Engineer: A loop tyrosine sits beside a charged helix on our target, the C-terminal treble-clef zinc-finger domain of a Micrococcales elongation factor G-binding protein.

The target: MQPLSEKTIRSAFVNASRSETKKLTLPENFATLDWENLEYLGWRDPKMPQRGYLVHSNAAGQTRALLLRSADGTRKRSSLAMCDMCRDVNIPCYVGVFSTRRAGQPGRDGDTLGTMICSNFECSTNVRIPPPKNAIYPDPMVVVAERIELLDERVNSFIGRV

The starting nanobody, numbered sequentially: QVQLQESGGGLVQAGGSLKLSCTASGLTFSNYIFGWFRQIARKKREFVASIFPSGKRINYLDSVKGRFIISRDDAKNTLYLQMNSLKPEDTAVYYCAAVDFYDRNNRGDEDIYWGQGTQVTVSS

Backbone model:
Amino acid sequence: MQPLSEKTIRSAFVNASRSETKKLTLPENFATLDWENLEYLGWRDPKMPQRGYLVHSNAAGQTRALLLRSADGTRKRSSLAMCDMCRDVNIPCYVGVFSTRRAGQPGRDGDTLGTMICSNFECSTNVRIPPPKNAIYPDPMVVVAERIELLDERVNSFIGRV
Amino acid sequence: QVQLQESGGGLVQAGGSLKLSCTASGLTFSNYIFGWFRQIARKKREFVASIFPSGKRINYLDSVKGRFIISRDDAKNTLYLQMNSLKPEDTAVYYCAAVDFYDRNNRGDEDIYWGQGTQVTVSS
Repeated sequence: MQPLSEKTIRSAFVNASRSETKKLTLPENFATLDWENLEYLGWRDPKMPQRGYLVHSNAAGQTRALLLRSADGTRKRSSLAMCDMCRDVNIPCYVGVFSTRRAGQPGRDGDTLGTMICSNFECSTNVRIPPPKNAIYPDPMVVVAERIELLDERVNSFIGRV
Repeated sequence: QVQLQESGGGLVQAGGSLKLSCTASGLTFSNYIFGWFRQIARKKREFVASIFPSGKRINYLDSVKGRFIISRDDAKNTLYLQMNSLKPEDTAVYYCAAVDFYDRNNRGDEDIYWGQGTQVTVSS
């Protein structure tokens, strides 16, 4: 995705109050992010570990962000856990259970949407791990390209349901 | 159980056309990469074409590019291979193949599902 400014990120939230976006702490590595290899930017708030943030820019250049909440603030390992965003990867990942308030009045009334996401938001790294060789695809990197596109589509779709 | 059944093979003159079909059962069709392979007696099966679940990624053996067209109809659980400008060297048994794109435990070639094959014979 293209690099985003702090101002753009704080103004992109569809389900957070101005107070919540003002108190948001950026990821510690923000200045060194590899934006070209991110389908979305996700992180846990360094000061409020139960809060997560997910930021995505679509093909039309629209940037939208979600405030996520996690019950445990820590990750759990599972060898068979499936992330709802990068579910097609050939590796197990640690997943967290997150909820997000819906946008607008439903969210102010307490309506939420749940999902399972890699606990450290490492989906963009995971989809780039090539699968085992298989005769049905001549280059394993074509599978990686498909997974990158599916990750982008799933994140966009999830935000759109909020 | 996953089952793949090819049809549409036969005898055709050089320069002619055939359309192969493969019907799939026991699977969620939209989750699979499908492909066509061919085999001449006493040789290894040769990759011909494949198509990914999105329909965006299609791959061809170089010698069939521009002559063969792979397609999928997910509503009918059917894979196709339109073969045009056929040559005697295209004579082979053609196999439908499938791999689950979403299988996180995929070990490679061992997880390919195969059809029984359909004979294509191109006479000079």

Analyst: That is Tyr137. Structures and outcomes here are all predicted, with no assay behind them. Replacements are always in the binder, and the partners they touch are the target's.

Engineer: Binder Lys56 pairs with Glu153, Phe101 lies against Asp88 and the helix, and Asn106 grazes Pro132. Would K56L/F101W/N106D help or hurt?

Analyst: Hurt badly, by prediction. Leucine loses the salt bridge, tryptophan misses Asp88 and Leu150, and binder Ser54 releases Glu146. Any of these could contribute.

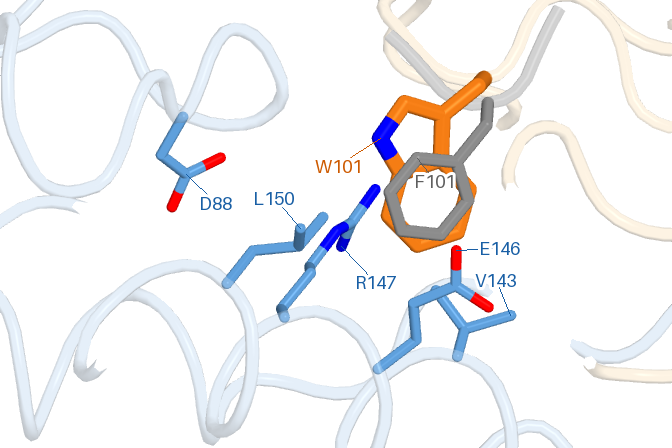
F101W by Asp88, Glu146 and Leu150, with old side chains gray, new ones orange and target residues blue. Only one of the repeated predictions is pictured each time, with dashes for its possible hydrogen bonds; only those that persist from model to model count as bonds in the text.

Engineer: In CDR2, Phe52 touches Tyr137 and the helix, while Ser54 and Arg57 bond with Glu146. Is F52K/S54Y/R57N a gain-of-binding variant?

Analyst: No, predicted binding falls sharply. No reliable pose emerges, though disturbing three partners of Glu146 is a plausible cause.

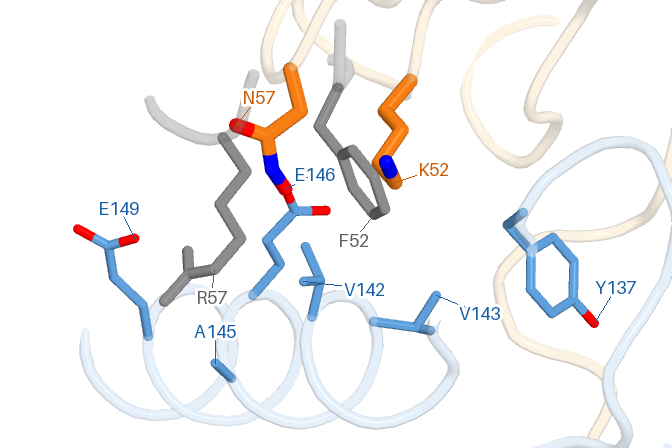
F52K and R57N near Tyr137, Glu146 and Glu149.

Engineer: Gly35 and Val99 meet Ile136, Asn105 grazes Asn90, and Ile112 touches Asn134. Does G35I/V99I/N105L/I112F hold more tightly?

Analyst: Seemingly not; its modelled grip loosens greatly. The pose is too uncertain to read, but added bulk may crowd the target's loop.

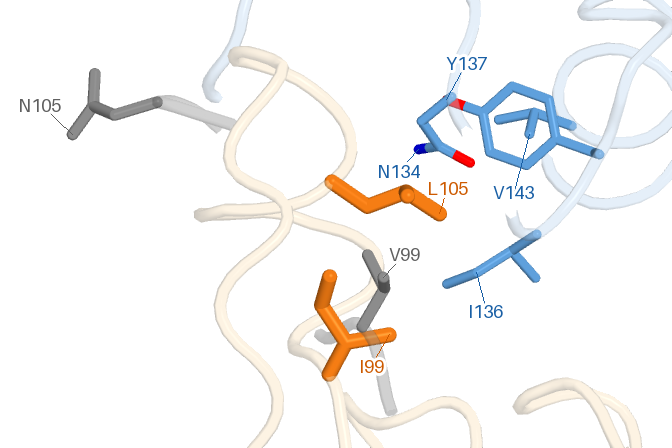
V99I and N105L near Asn134, Ile136 and Tyr137.

Engineer: Phe52 touches Tyr137 and the helix, Asp103's backbone bonds to Asn90, and Asn106 grazes Pro132. Would F52T/D103N/N106D bind weaker or stronger?

Analyst: Stronger, the prediction says, so it becomes the reference. Thr52 hydrogen-bonds to Glu146, Asp106 rests on Pro132, and Asn103 has no stable partner. A hydroxyl may suit that glutamate, though its contribution isn't isolated.

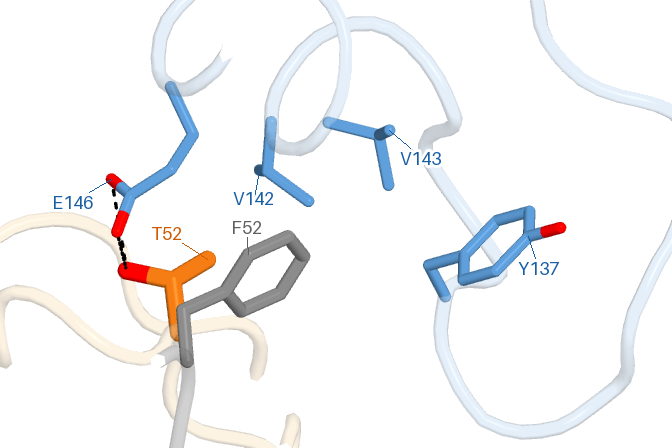
F52T beside Val142 and Glu146.

Engineer: Ser50 bonds to Ile136's backbone, Lys56 now pairs with Glu149, and Phe101 covers the helix. Would S50T/K56D/F101T tighten or loosen the grip?

Analyst: Loosen it, as modelled. Thr50 only brushes Ile136, Thr101 trades its packing for a backbone bond to Arg147, and Asp56 probably repels Glu149.

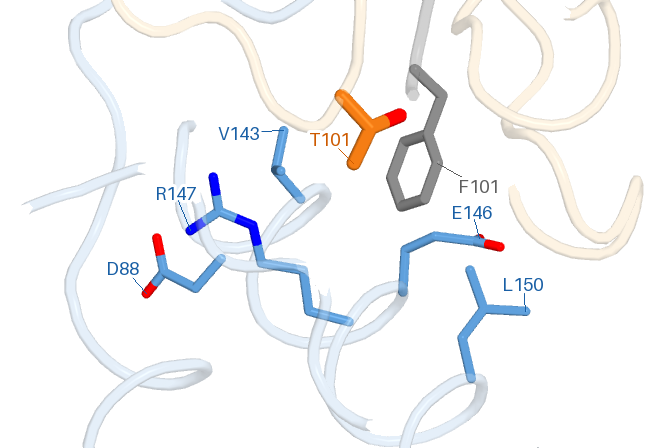
F101T near Val143, Arg147 and Leu150.

Engineer: Ala98 grazes Ile136, while Gly108 and Asp109 bond to Asn134 and Ala135. Would A98Y/G108H/D109N help or hurt?

Analyst: Neither, really, by prediction, so the reference stays. Tyr98 adds little and His108 disengages, but Asn109 touches Pro132 and takes over bonding to Asn134, perhaps compensating.

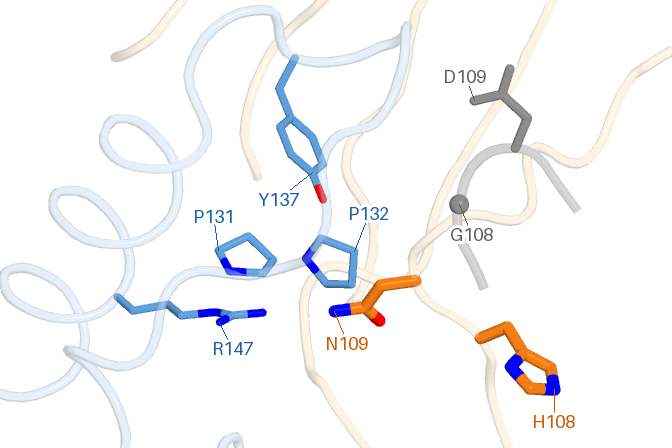
D109N and G108H near Pro132 and Tyr137, with the old binder laid onto the new pose.

Engineer: Pro53 touches Glu146, Lys56 Glu149, Tyr102 Leu150, and Asp109 Ala135. Does P53A/K56R/Y102A/D109E gain binding?

Analyst: No, it loses computed binding. Arg56 pairs with both Glu149 and Glu153, and Glu109 keeps Ala135, but both alanines make scant contact. Lost packing may outweigh the added charge pairing.

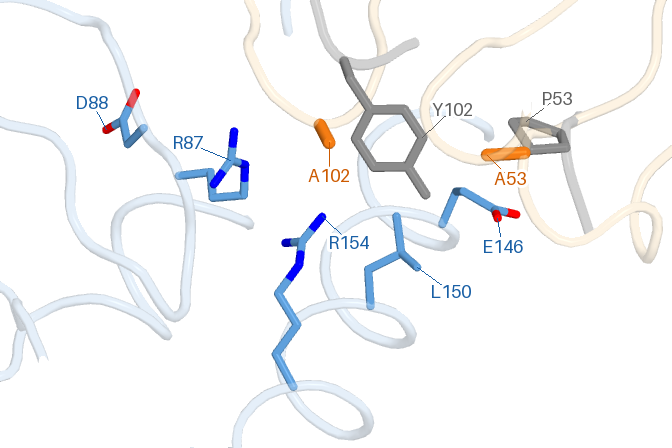
Y102A and P53A near Arg87, Glu146 and Leu150.

Engineer: Ile33 touches Ile136 and Tyr137, Phe101 the helix, and Asp106 Pro132. Does I33P/F101E/D106N hold more tightly?

Analyst: Seemingly not; the predicted grip is far looser. Pro33 loses Ile136, Asn106 slackens on Pro132, and Glu101 packs only against Val143. Charge may be a poor substitute for the ring there.

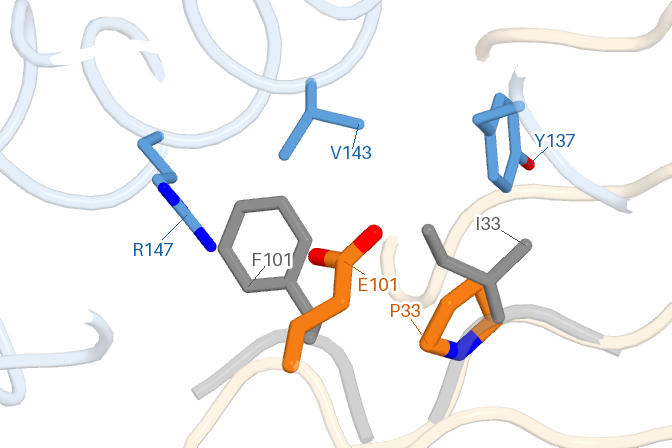
F101E and I33P near Tyr137, Val143 and Arg147, with the old binder laid onto the new pose.

Engineer: Asn31 has no regular partner, Ile33 touches Ile136 and Tyr137, and Tyr102 meets Leu150. Is N31T/I33G/Y102W weaker or stronger?

Analyst: Stronger, most likely, making it the reference on prediction. Thr31 stays free, while Trp102 spans Arg87, Val89, Arg147 and Leu150. Glycine may make room for Tyr137, which now bonds to the backbones of binder Phe34 and Ile51.

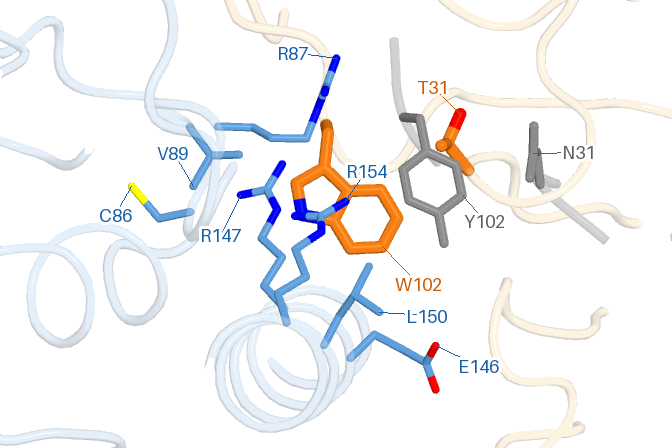
Y102W and N31T, with Arg87, Val89, Arg147 and Leu150.

Engineer: Gly33 grazes Tyr137, Phe101 and Trp102 adjoin Arg147, and Asp106 touches Pro132. Would G33I/F101Y/W102N/D106A tighten or loosen things?

Analyst: Loosen them, the model suggests. Tyr101 reaches Arg154 and Ala106 keeps Pro132, but Asn102 gives up the broad packing. Both backbone bonds to Tyr137 vanish, consistent with isoleucine refilling its space.

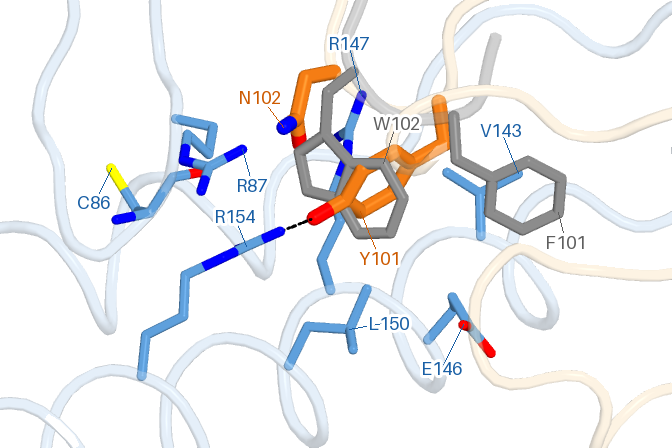
F101Y and W102N near Arg87, Arg147 and Arg154.

Engineer: Ile51 bonds to Tyr137, Asp100 is unengaged, Trp102 spans Arg87 to Leu150, and Asp109 bonds to Ala135. Would I51V/D100F/W102Y/D109P help or hurt?

Analyst: Help, by prediction; this becomes the reference. The pose shifts, Val51 keeps its bond, and Pro109 only skims Pro132. Phe100 covers Met82 and Val89, while Tyr102 lies against Arg87 and Arg147 and hydrogen-bonds to Arg154. Covering that nonpolar patch plausibly contributes.

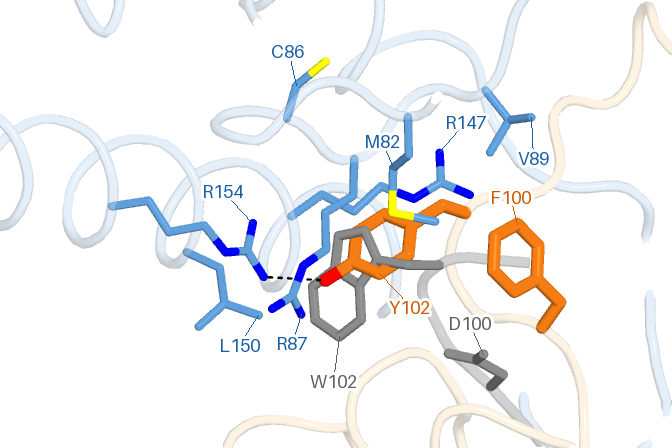
W102Y and D100F near Met82, Val89, Arg87 and Arg154.

Engineer: Ser54 bonds to Glu146, Phe101 lies between Tyr137 and the helix, and Pro109 skims Pro132. Does S54H/F101L/P109R gain binding?

Analyst: No, predicted binding drops. His54 reaches Asp88, Leu101 loses packing on Glu146 and Arg147, and Arg109 finds no partner. The pose moves and binder Pro53 and Arg57 stop packing on Glu146, possibly the cost.

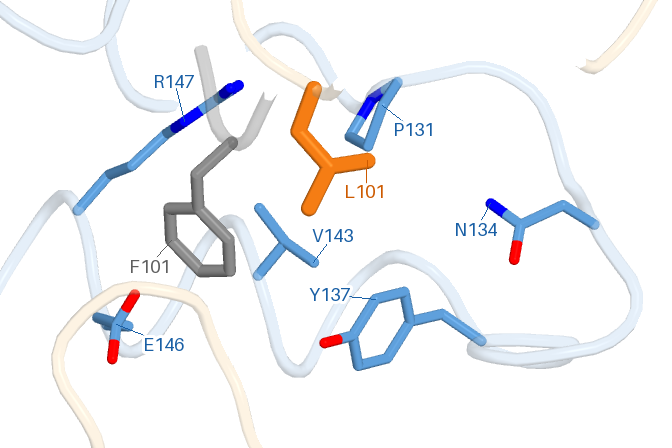
F101L among Pro131, Tyr137, Val143 and Arg147.

Engineer: Phe100 covers Met82 and Val89, Tyr102 bonds to Arg154, and Asn105 and Glu110 touch Pro132. Does F100M/Y102F/N105K/E110D hold more tightly?

Analyst: Seemingly not; the computed grip weakens greatly. Met100, Lys105 and Asp110 all disengage. Phe102 still packs, but lacks the hydroxyl for Arg154. The damage may well be shared.

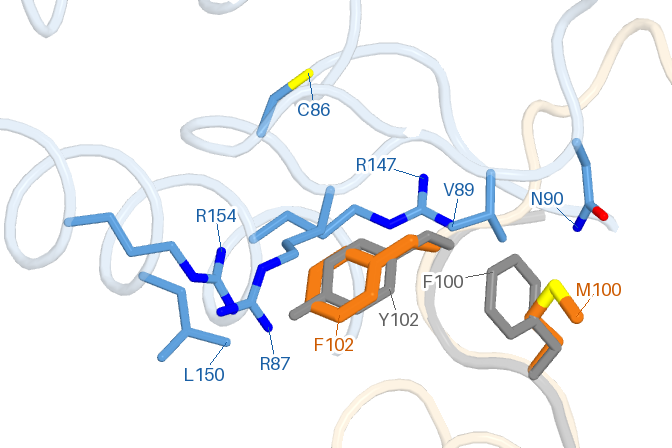
Y102F and F100M near Arg87, Val89 and Arg154.

Engineer: Ser54 holds Glu146, Phe100 the nonpolar patch, and Gly108 grazes Pro132. Is S54Y/F100Y/G108Y weaker or stronger?

Analyst: Much weaker, as predicted. Tyr54 reaches Asp88 and Leu150, but the pose shifts and the other new tyrosines have no lasting contact. Bulk at 54 may displace the binder, or a hydroxyl at 100 may suit the patch poorly.

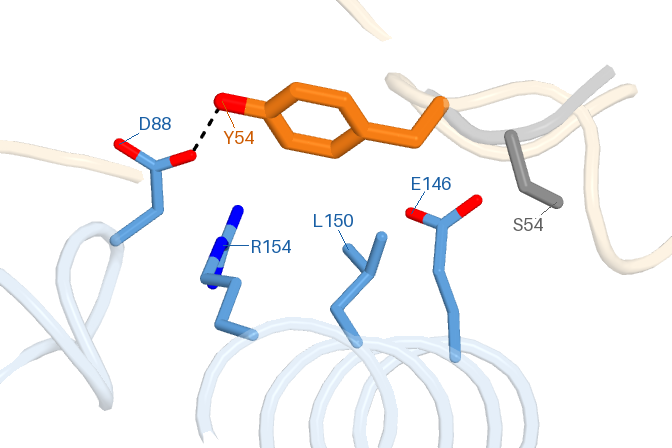
S54Y among Asp88, Glu146 and Leu150.

Engineer: Phe100 covers Met82 and Val89, Phe101 touches Tyr137 and the helix, and Arg104 pairs with Asp88. Would F100M/F101D/R104I tighten or loosen the grip?

Analyst: Loosen it greatly, in the model. Asp101 pairs with Arg147, but Met100 detaches and Ile104 merely brushes Val89. The new salt bridge apparently cannot repay the lost ring packing and Asp88 pairing.

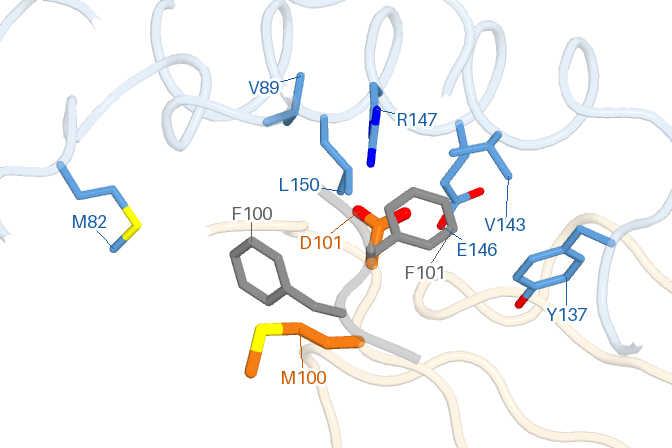
F101D and F100M near Met82, Val89 and Arg147.

Engineer: Arg57 pairs with Glu146 and Glu149, Tyr102 bonds to Arg154, and Asn105 to Pro130. Would R57H/Y102N/N105Y help or hurt?

Analyst: Hurt severely, by prediction. In a shifted pose, His57 hydrogen-bonds to Glu149 without either salt bridge, Asn102 just grazes Asp88, and Tyr105 moves toward Asn90. Losing both charge and a ring probably matters.

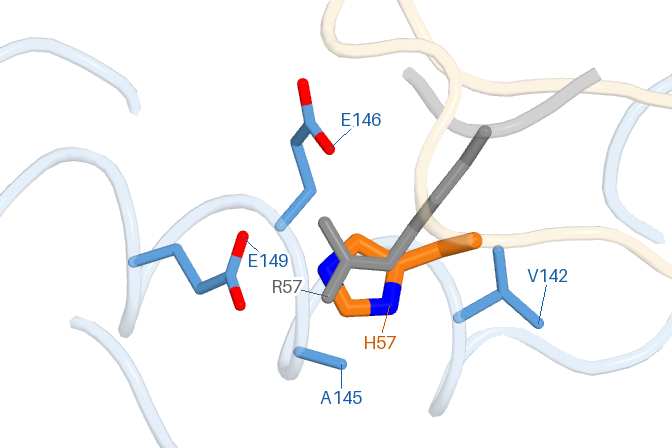
R57H beside Ala145, Glu146 and Glu149.

Engineer: Which design comes out best, and what does this target want?

Analyst: The reference carrying N31T/I33G/I51V/F52T/D100F/D103N/N106D/D109P has a confidently modelled interface and is predicted to bind far better than the start.

Its sequence: QVQLQESGGGLVQAGGSLKLSCTASGLTFSTYGFGWFRQIARKKREFVASVTPSGKRINYLDSVKGRFIISRDDAKNTLYLQMNSLKPEDTAVYYCAAVFFYNRNDRGPEDIYWGQGTQVTVSS

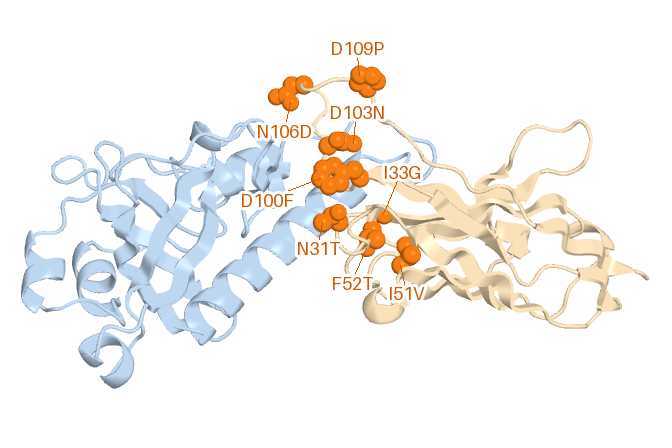
The whole final complex, with the target pale blue, the binder pale orange and side chains that differ from the start as orange spheres.

Analyst: Replacements came in groups, so individual preferences are inferred. Against the target's Glu146, Glu149 and Glu153, the predictions favor small hydroxyl residues at binder 52 and 54 and positive charges at 56 and 57. Glycine at 33 seems to let Tyr137 reach the binder's backbone, while binder Phe37 and Val99 pack against Ile136.

In CDR3, they favor phenylalanine at 100 for Met82 and Val89, phenylalanine at 101 between Tyr137 and the helix, and tyrosine or tryptophan at 102 against Arg87 and Arg147. Binder Arg104 pairs with Asp88, and Asn105 and Glu110 hold the loop around Pro132. They argue against acid at 56, bulk at 54, and giving up the rings at 100 to 102, even for a new polar bond.